The target was a ThiS family protein from unclassified Bacteroidota.

Target sequence: MASVKLVFFSAAAEATGFSEEQKVAVDTDSIRTELNLQFPNLGKLNYAIAVNHKLVNGNFLLADGDVVAILPPFSGG

Starting minibinder sequence: SRPLSPAQREAEAELTNYMKRQARILAKEPVEKVRERVREAAEKGKEILKEKFKDKLSEKEKERFSDYLELSEQMILQLIEELKAANQ

A model of the two together, with the target as the first chain:
Amino acid sequence: MASVKLVFFSAAAEATGFSEEQKVAVDTDSIRTELNLQFPNLGKLNYAIAVNHKLVNGNFLLADGDVVAILPPFSGG
Amino acid sequence: SRPLSPAQREAEAELTNYMKRQARILAKEPVEKVRERVREAAEKGKEILKEKFKDKLSEKEKERFSDYLELSEQMILQLIEELKAANQ
């Protein structure tokens, strides 16, 4: 389990009501599952995840102090 | 909860819309030129939008905007590369 900072950009921030949030998680897959459950409007977006300013496409293990960005899709809208 | 300030919301929405438009234009470019053209579009967008919002954003909000711009560049590049791979 890692303590990370979630940062929600643009439509992701609108969907959650947060610009930032601290969270404890193991990996990016668990973050997706928890966020989609907690914020249904965010779960409707096909958002991307970046860890420490680098986009990730698969499951990425998290470390304490990681910054996890939640990015709105560029398709649609 | 702590939502975006109105200026920050506007700045990020404009960046998102700008990059979406650039993605549609750049999808027509040869794959070997896409990376350079994405960088050019991001630099132009940075100049225009940073100037438009420079007096409306705090230093932390400017830093956040720069982070979003950098990430948006990566997102566009990935999107265009995926679209071109799907058309092979």

All structures and outcomes here were computational predictions, not assay measurements.

The first candidate changed leucine 71 to aspartate and serine 72 to glutamate in the binder's third helix. The leucine had rested against target His53 and Leu71, and the serine against target Phe74. The pair was best thought of as a large downgrade to predicted binding and was dropped. Asp71 hydrogen-bonded to target His53, while Glu72 found no steady partner. Two acids probably suited this largely hydrophobic patch poorly.

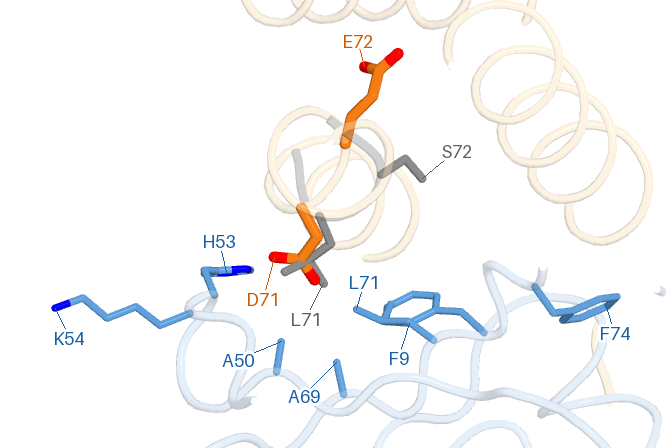
Leucine 71 to aspartate and serine 72 to glutamate, with old side chains gray, new ones orange, and target residues including His53, Leu71 and Phe74 blue. These views use one predicted model apiece and draw its polar contacts as dashes; only those that persist from model to model count as bonds in the text.

Next came tyrosine 68 to phenylalanine and glutamine 74 to leucine, in the same helix. The tyrosine had touched target Phe9, Ser10, Leu71 and Pro72, and the glutamine had hydrogen-bonded to the target backbone at His53 and Leu55. Once both were introduced, predicted binding became much weaker, so neither was kept. Phe68 retained only target Phe9 and Leu71, and Leu74 lay against target Leu55 without the hydrogen bonds. Either lost polar group could have mattered.

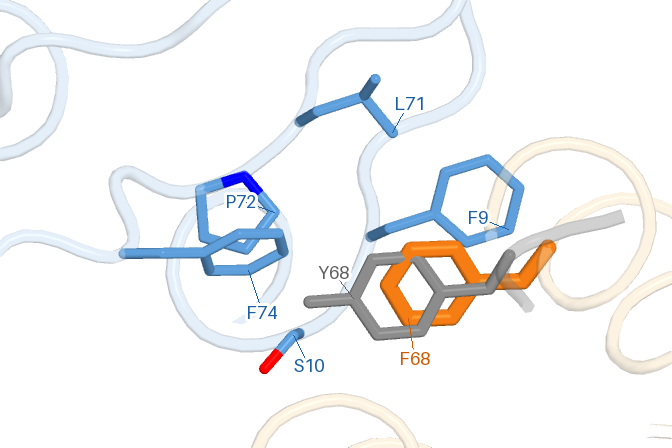
Tyrosine 68 to phenylalanine, with target Phe9, Ser10, Leu71 and Pro72.

Another candidate combined threonine 16 to leucine, in the first helix, with arginine 64 to leucine, in the third. The threonine had hydrogen-bonded to target Ser10 and touched Phe74; the arginine had bonded to the target backbone at Phe8 and Ser19 and leaned on Phe9. Had these been adopted, the target would have been held more weakly, by prediction. Leu16 met target Pro72 and Leu64 met target Val7, but this packing apparently could not replace the hydrogen bonds.

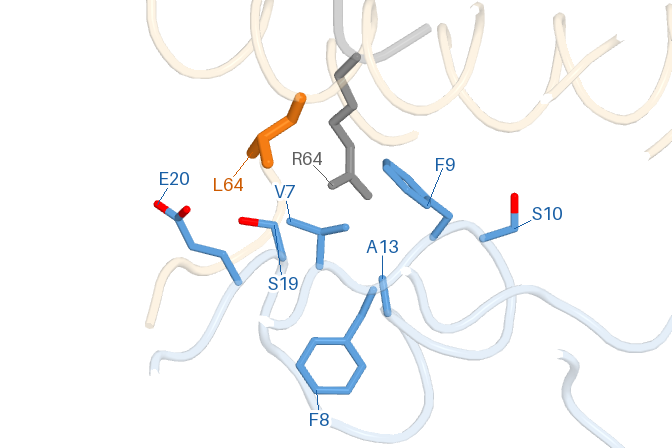
Arginine 64 to leucine, with target Val7, Phe8, Phe9 and Ser19.

Aspartate 67 to asparagine altered a third-helix residue lying against target His53. In the model, it rendered the binder no more or less sticky, and it was not kept. Asn67 made the same contact, suggesting that the negative charge was dispensable.

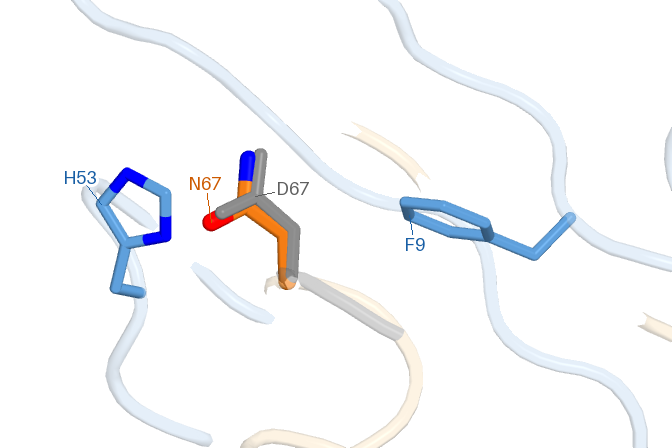
Aspartate 67 to asparagine, with target Phe9 and His53.

Arginine 2 to lysine, in the binder's opening loop, was paired with isoleucine 48 to alanine, in the second helix. The arginine's backbone had hydrogen-bonded to target Ser19, while the isoleucine had no lasting target contact. The pair counted as an upgrade to predicted binding and entered the working design. Lys2 kept the backbone bonds and Ala48 stayed off the target, while binder Tyr68 gained target Phe74 and binder Leu79 gained target Ser75. A subtle repositioning may have helped, but neither mutation could be credited alone.

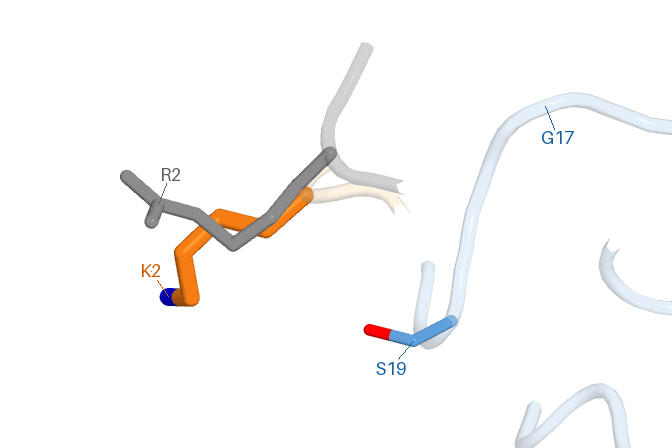
Arginine 2 to lysine, with target Gly17 and Ser19.

The next candidate joined serine 1 to phenylalanine with arginine 64 to leucine. The serine had only grazed target Phe18, Glu20 and Glu21, whereas the arginine bonded to the target backbone at Phe8 and Ser19. With both introduced, modelled binding became far weaker, and they were discarded. Phe1 remained marginal, Leu64 touched target Val7, and binder Thr16 and Tyr68 lost target Ser10. Removing the arginine plausibly unsettled its neighbors, though its effect was not isolated.

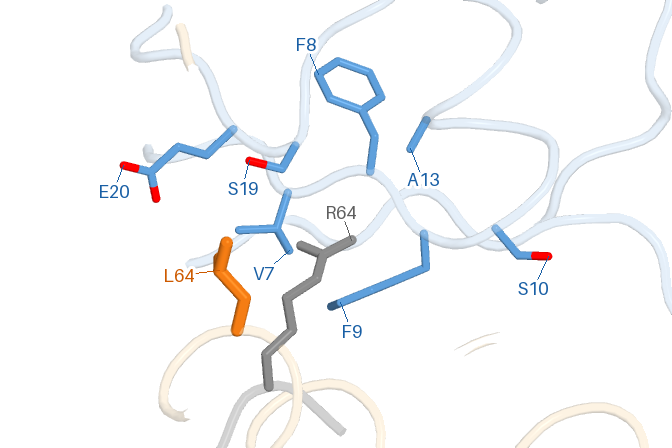
Arginine 64 to leucine, with target Val7, Phe8, Ser10 and Ser19.

Glutamine 74 to leucine was then tried alone, replacing the amide that bonded to the target backbone at His53 and Leu55. Had it been adopted, the predicted hold on the target would have been weaker. Leu74 packed against target Leu55, and binder Tyr68 and Ser72 lost target Phe74. Exposed backbone groups favor polar partners, which likely explained why leucine fell short.

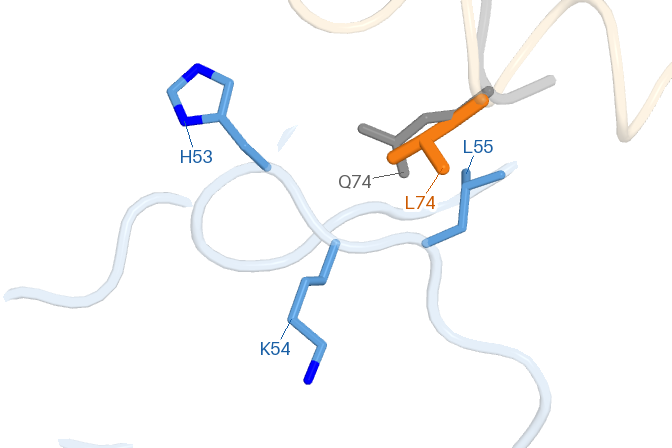
Glutamine 74 to leucine, with target His53, Lys54 and Leu55.

Serine 72 to alanine changed a side chain touching target Phe74. It left the binder about as sticky in the prediction and was not carried forward. Ala72 had no steady contact, and binder Tyr68 and Ile76 also lost target Phe74. The serine hydroxyl seemingly contributed little.

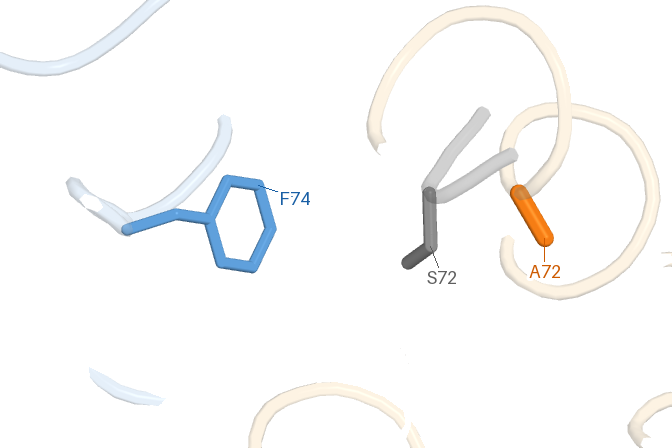
Serine 72 to alanine, with target Phe74.

Threonine 16 to isoleucine replaced the residue that hydrogen-bonded to target Ser10 and touched Phe74. It amounted to a downgrade to computed binding and was set aside. Ile16 only brushed target Ser10 and Pro72. Although binder Glu12 and Tyr68 gained hydrogen bonds to that serine, the site appeared to prefer a small hydroxyl-bearing residue over a larger hydrophobic one.

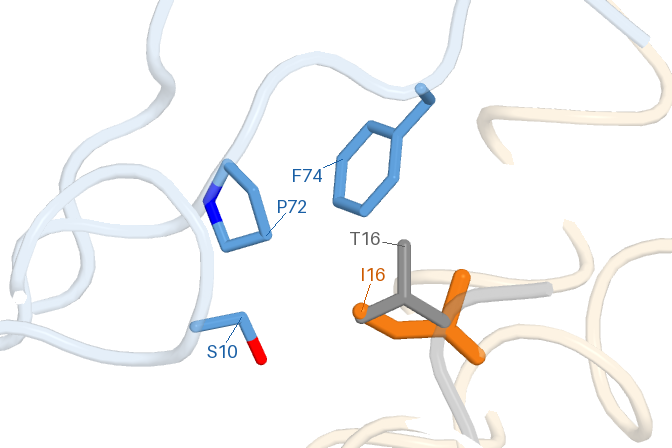
Threonine 16 to isoleucine, with target Ser10, Pro72 and Phe74.

Glutamate 12 to tryptophan, in the first helix, came with glutamine 78 to tyrosine, in the third. The glutamate had hydrogen-bonded to the backbone of target Ser10; the glutamine had bonded to target Asn57 and touched Leu55. Once both were in place, predicted binding became much weaker, and neither was retained. Trp12 lay against target Phe9, Ser10 and Ala13, and Tyr78 against target Leu55. Both hydrogen bonds vanished, as did those from binder Lys2 to target Ser19, perhaps because the bulky rings shifted the fit.

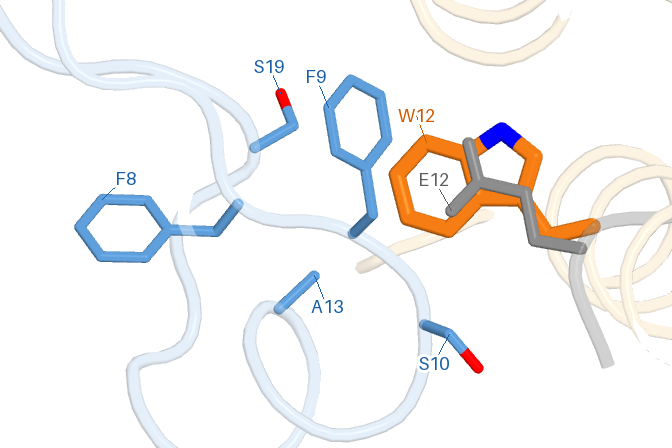
Glutamate 12 to tryptophan, with target Phe9, Ser10 and Ala13.

Leucine 83 to valine shortened a third-helix residue with no regular target contact. Had it been adopted, the target would have been held about equally tightly in the model. Val83 also stayed clear of the target, which probably explained the tolerance, although binder Thr16, Met19 and Lys20 lost their packing with target Phe74.

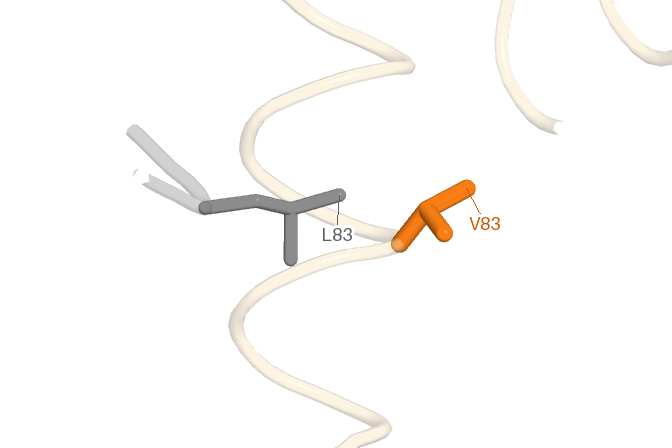
Leucine 83 to valine, with the old binder laid onto the new pose and no target residue close enough to draw.

Aspartate 67 to lysine reversed the charge beside target His53. It rendered the modelled binder neither more nor less sticky, so the aspartate stayed. Lys67 touched the same histidine. With acidic, neutral and basic residues faring alike, charge seemed unimportant here.

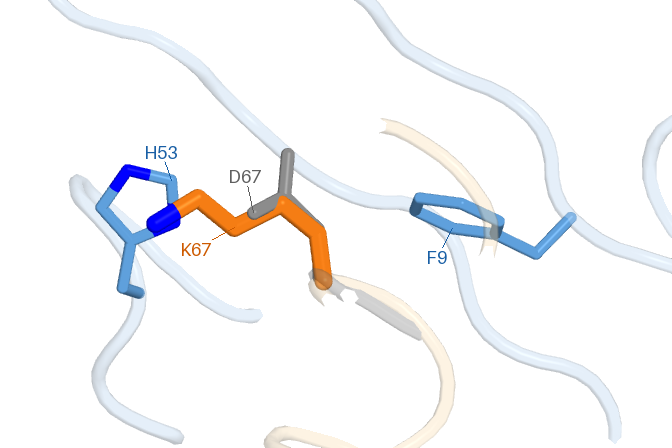
Aspartate 67 to lysine, with target Phe9 and His53.

Phenylalanine 65 to leucine changed another third-helix residue lacking a steady target contact. It could be thought of as an upgrade to predicted binding, and it joined the working design. Leu65 had no steady contact either, but binder Arg24 gained a hydrogen bond to the backbone of target Gly76. Altered packing within the binder was a possible cause, which the contacts could not establish.

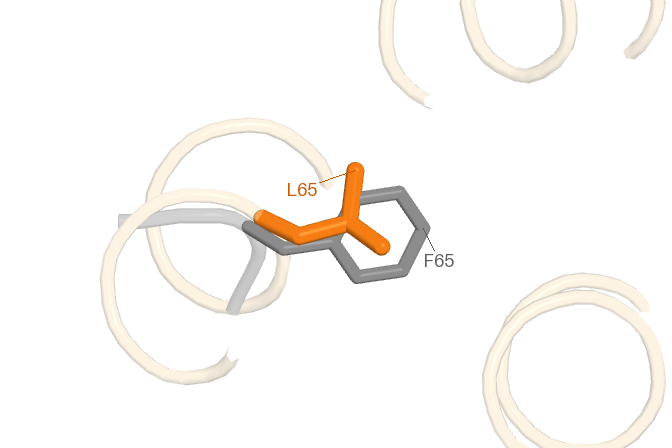
Phenylalanine 65 to leucine, with no target residue close enough to draw.

Serine 1 to asparagine was combined with arginine 64 to histidine. The serine by now hydrogen-bonded to target Glu20 and Glu21, and the arginine still bridged the target backbone at Phe8 and Ser19. Once these were introduced, computed binding became far weaker, and both were rejected. Asn1 merely touched target Phe18. His64 packed against target Val7, Phe9 and Ser19 but bonded only to Phe8. Hydrogen bonds lost at either site could have been responsible.

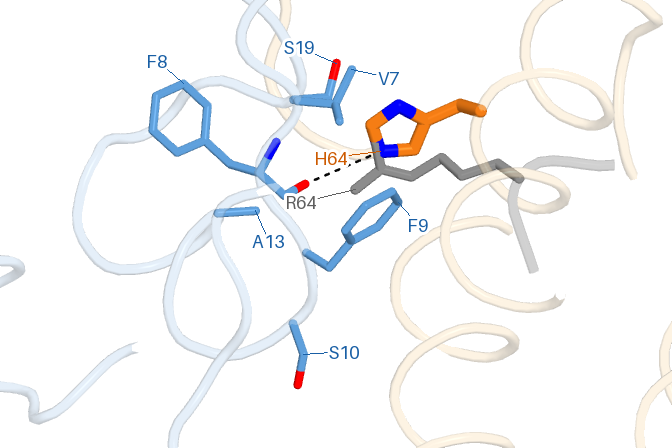
Arginine 64 to histidine, with target Val7, Phe8, Phe9 and Ser19.

Proline 3 to alanine altered a loop residue that skimmed target Gly17 and Ser19. Had it been adopted, the expected grip on the target would have been much the same. Ala3 was equally peripheral, suggesting that the proline's rigidity was not needed.

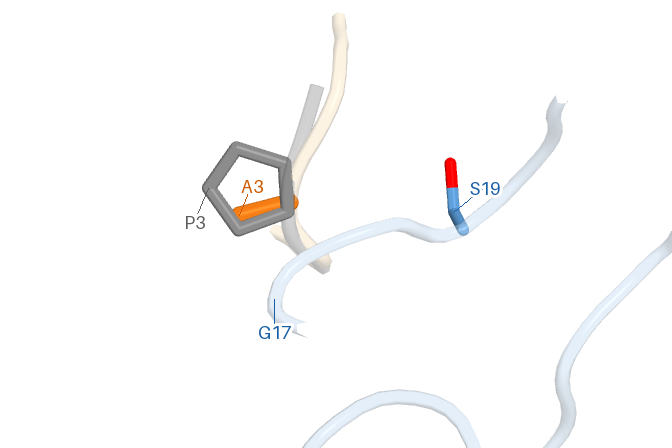
Proline 3 to alanine, with target Gly17 and Ser19.

Arginine 9 to phenylalanine and glutamate 12 to phenylalanine followed, both in the first helix. The arginine had formed a salt bridge with target Glu14, and the glutamate had bonded to the backbone of target Ser10. The pair rendered the binder far less sticky by prediction and was dropped. The binder could not be placed reliably, so its new contacts were unknown, though neither ring could have supplied the original polar interactions.

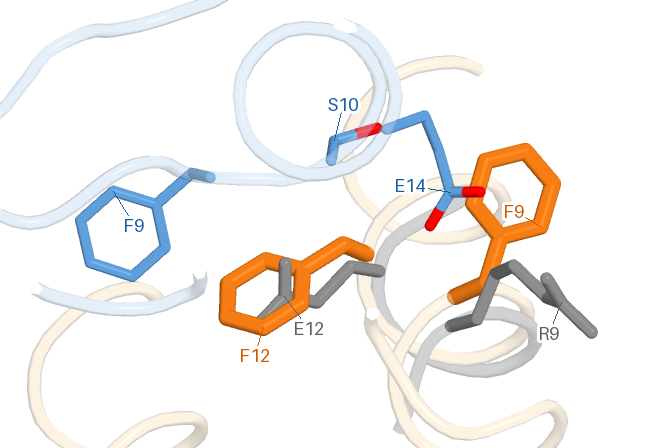
Arginine 9 to phenylalanine and glutamate 12 to phenylalanine, laid onto the earlier design's pose, with target Phe9, Ser10 and Glu14.

Glutamate 12 to glutamine was paired with isoleucine 76 to arginine, in the third helix. The old residues had contacted target Ser10 and Phe74, respectively. Together the mutations were a large downgrade to modelled binding and were not kept. Gln12 preserved the backbone hydrogen bond and Arg76 still reached target Phe74, but binder Tyr68 and Ser72 lost that ring. A charge in this hydrophobic cluster was a plausible cause, though the glutamine may have contributed.

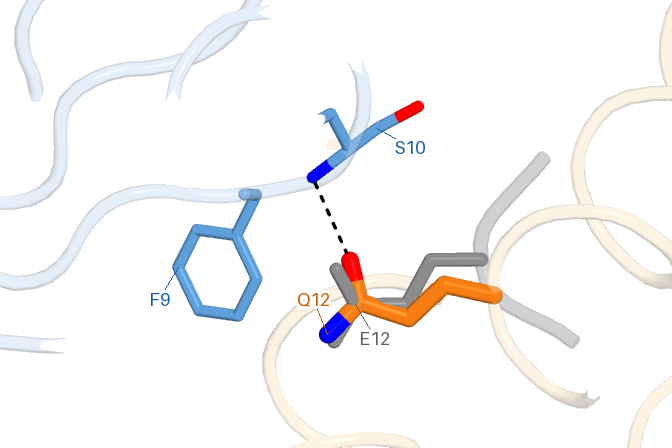
Glutamate 12 to glutamine, with target Phe9 and Ser10.

Serine 1 to isoleucine came with tyrosine 68 to serine. The original serine had bonded to target Glu20 and Glu21, and the tyrosine had spanned target Phe9, Ser10, Leu71, Pro72 and Phe74. Once both were introduced, predicted binding became much weaker, and the working design stood. No trustworthy arrangement of the complex emerged. Losing the central ring was a likely reason, but could not be separated from the loop change.

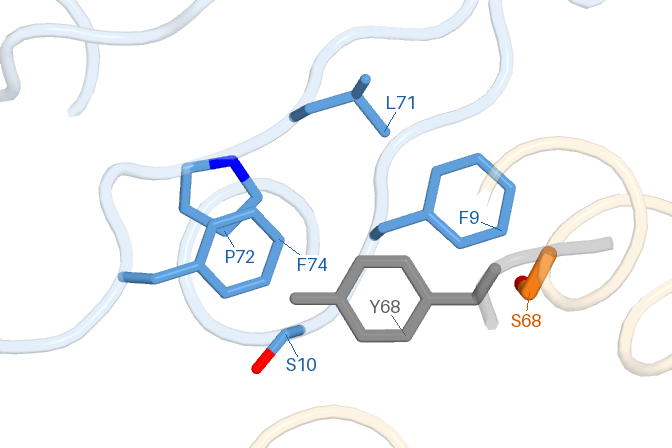
Tyrosine 68 to serine, with target Phe9, Ser10, Leu71, Pro72 and Phe74.

The best design overall carried arginine 2 to lysine, isoleucine 48 to alanine and phenylalanine 65 to leucine. It was predicted to bind better than the start, with a confidently modelled interface.

Final sequence: SKPLSPAQREAEAELTNYMKRQARILAKEPVEKVRERVREAAEKGKEALKEKFKDKLSEKEKERLSDYLELSEQMILQLIEELKAANQ

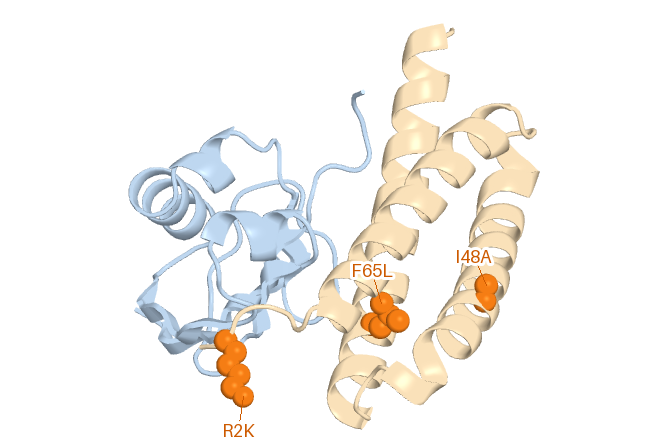
The final complex, with the target pale blue, the binder pale orange and side chains that differ from the start as orange spheres.

The predictions favored a binder that covered target Phe9, Leu71 and Phe74 with a tyrosine at binder position 68 and hydrophobic side chains at 19, 71, 75 and 76, beside a small residue at 72. Around that patch they favored polar partners, most clearly binder Thr16 for target Ser10 and binder Gln74 for the target backbone at His53 and Leu55. Paired mutations also supported keeping binder Arg64 for the target backbone at Phe8 and Ser19, and binder Arg9, Glu12 and Gln78 for target Glu14, Ser10 and Asn57, respectively. Binder positions 3, 67 and 83 tolerated the changes tried, and the predicted gains came from side chains with no steady target contact of their own. The predictions disfavored adding charge to the hydrophobic patch or trading hydrogen-bonding side chains for hydrophobic bulk.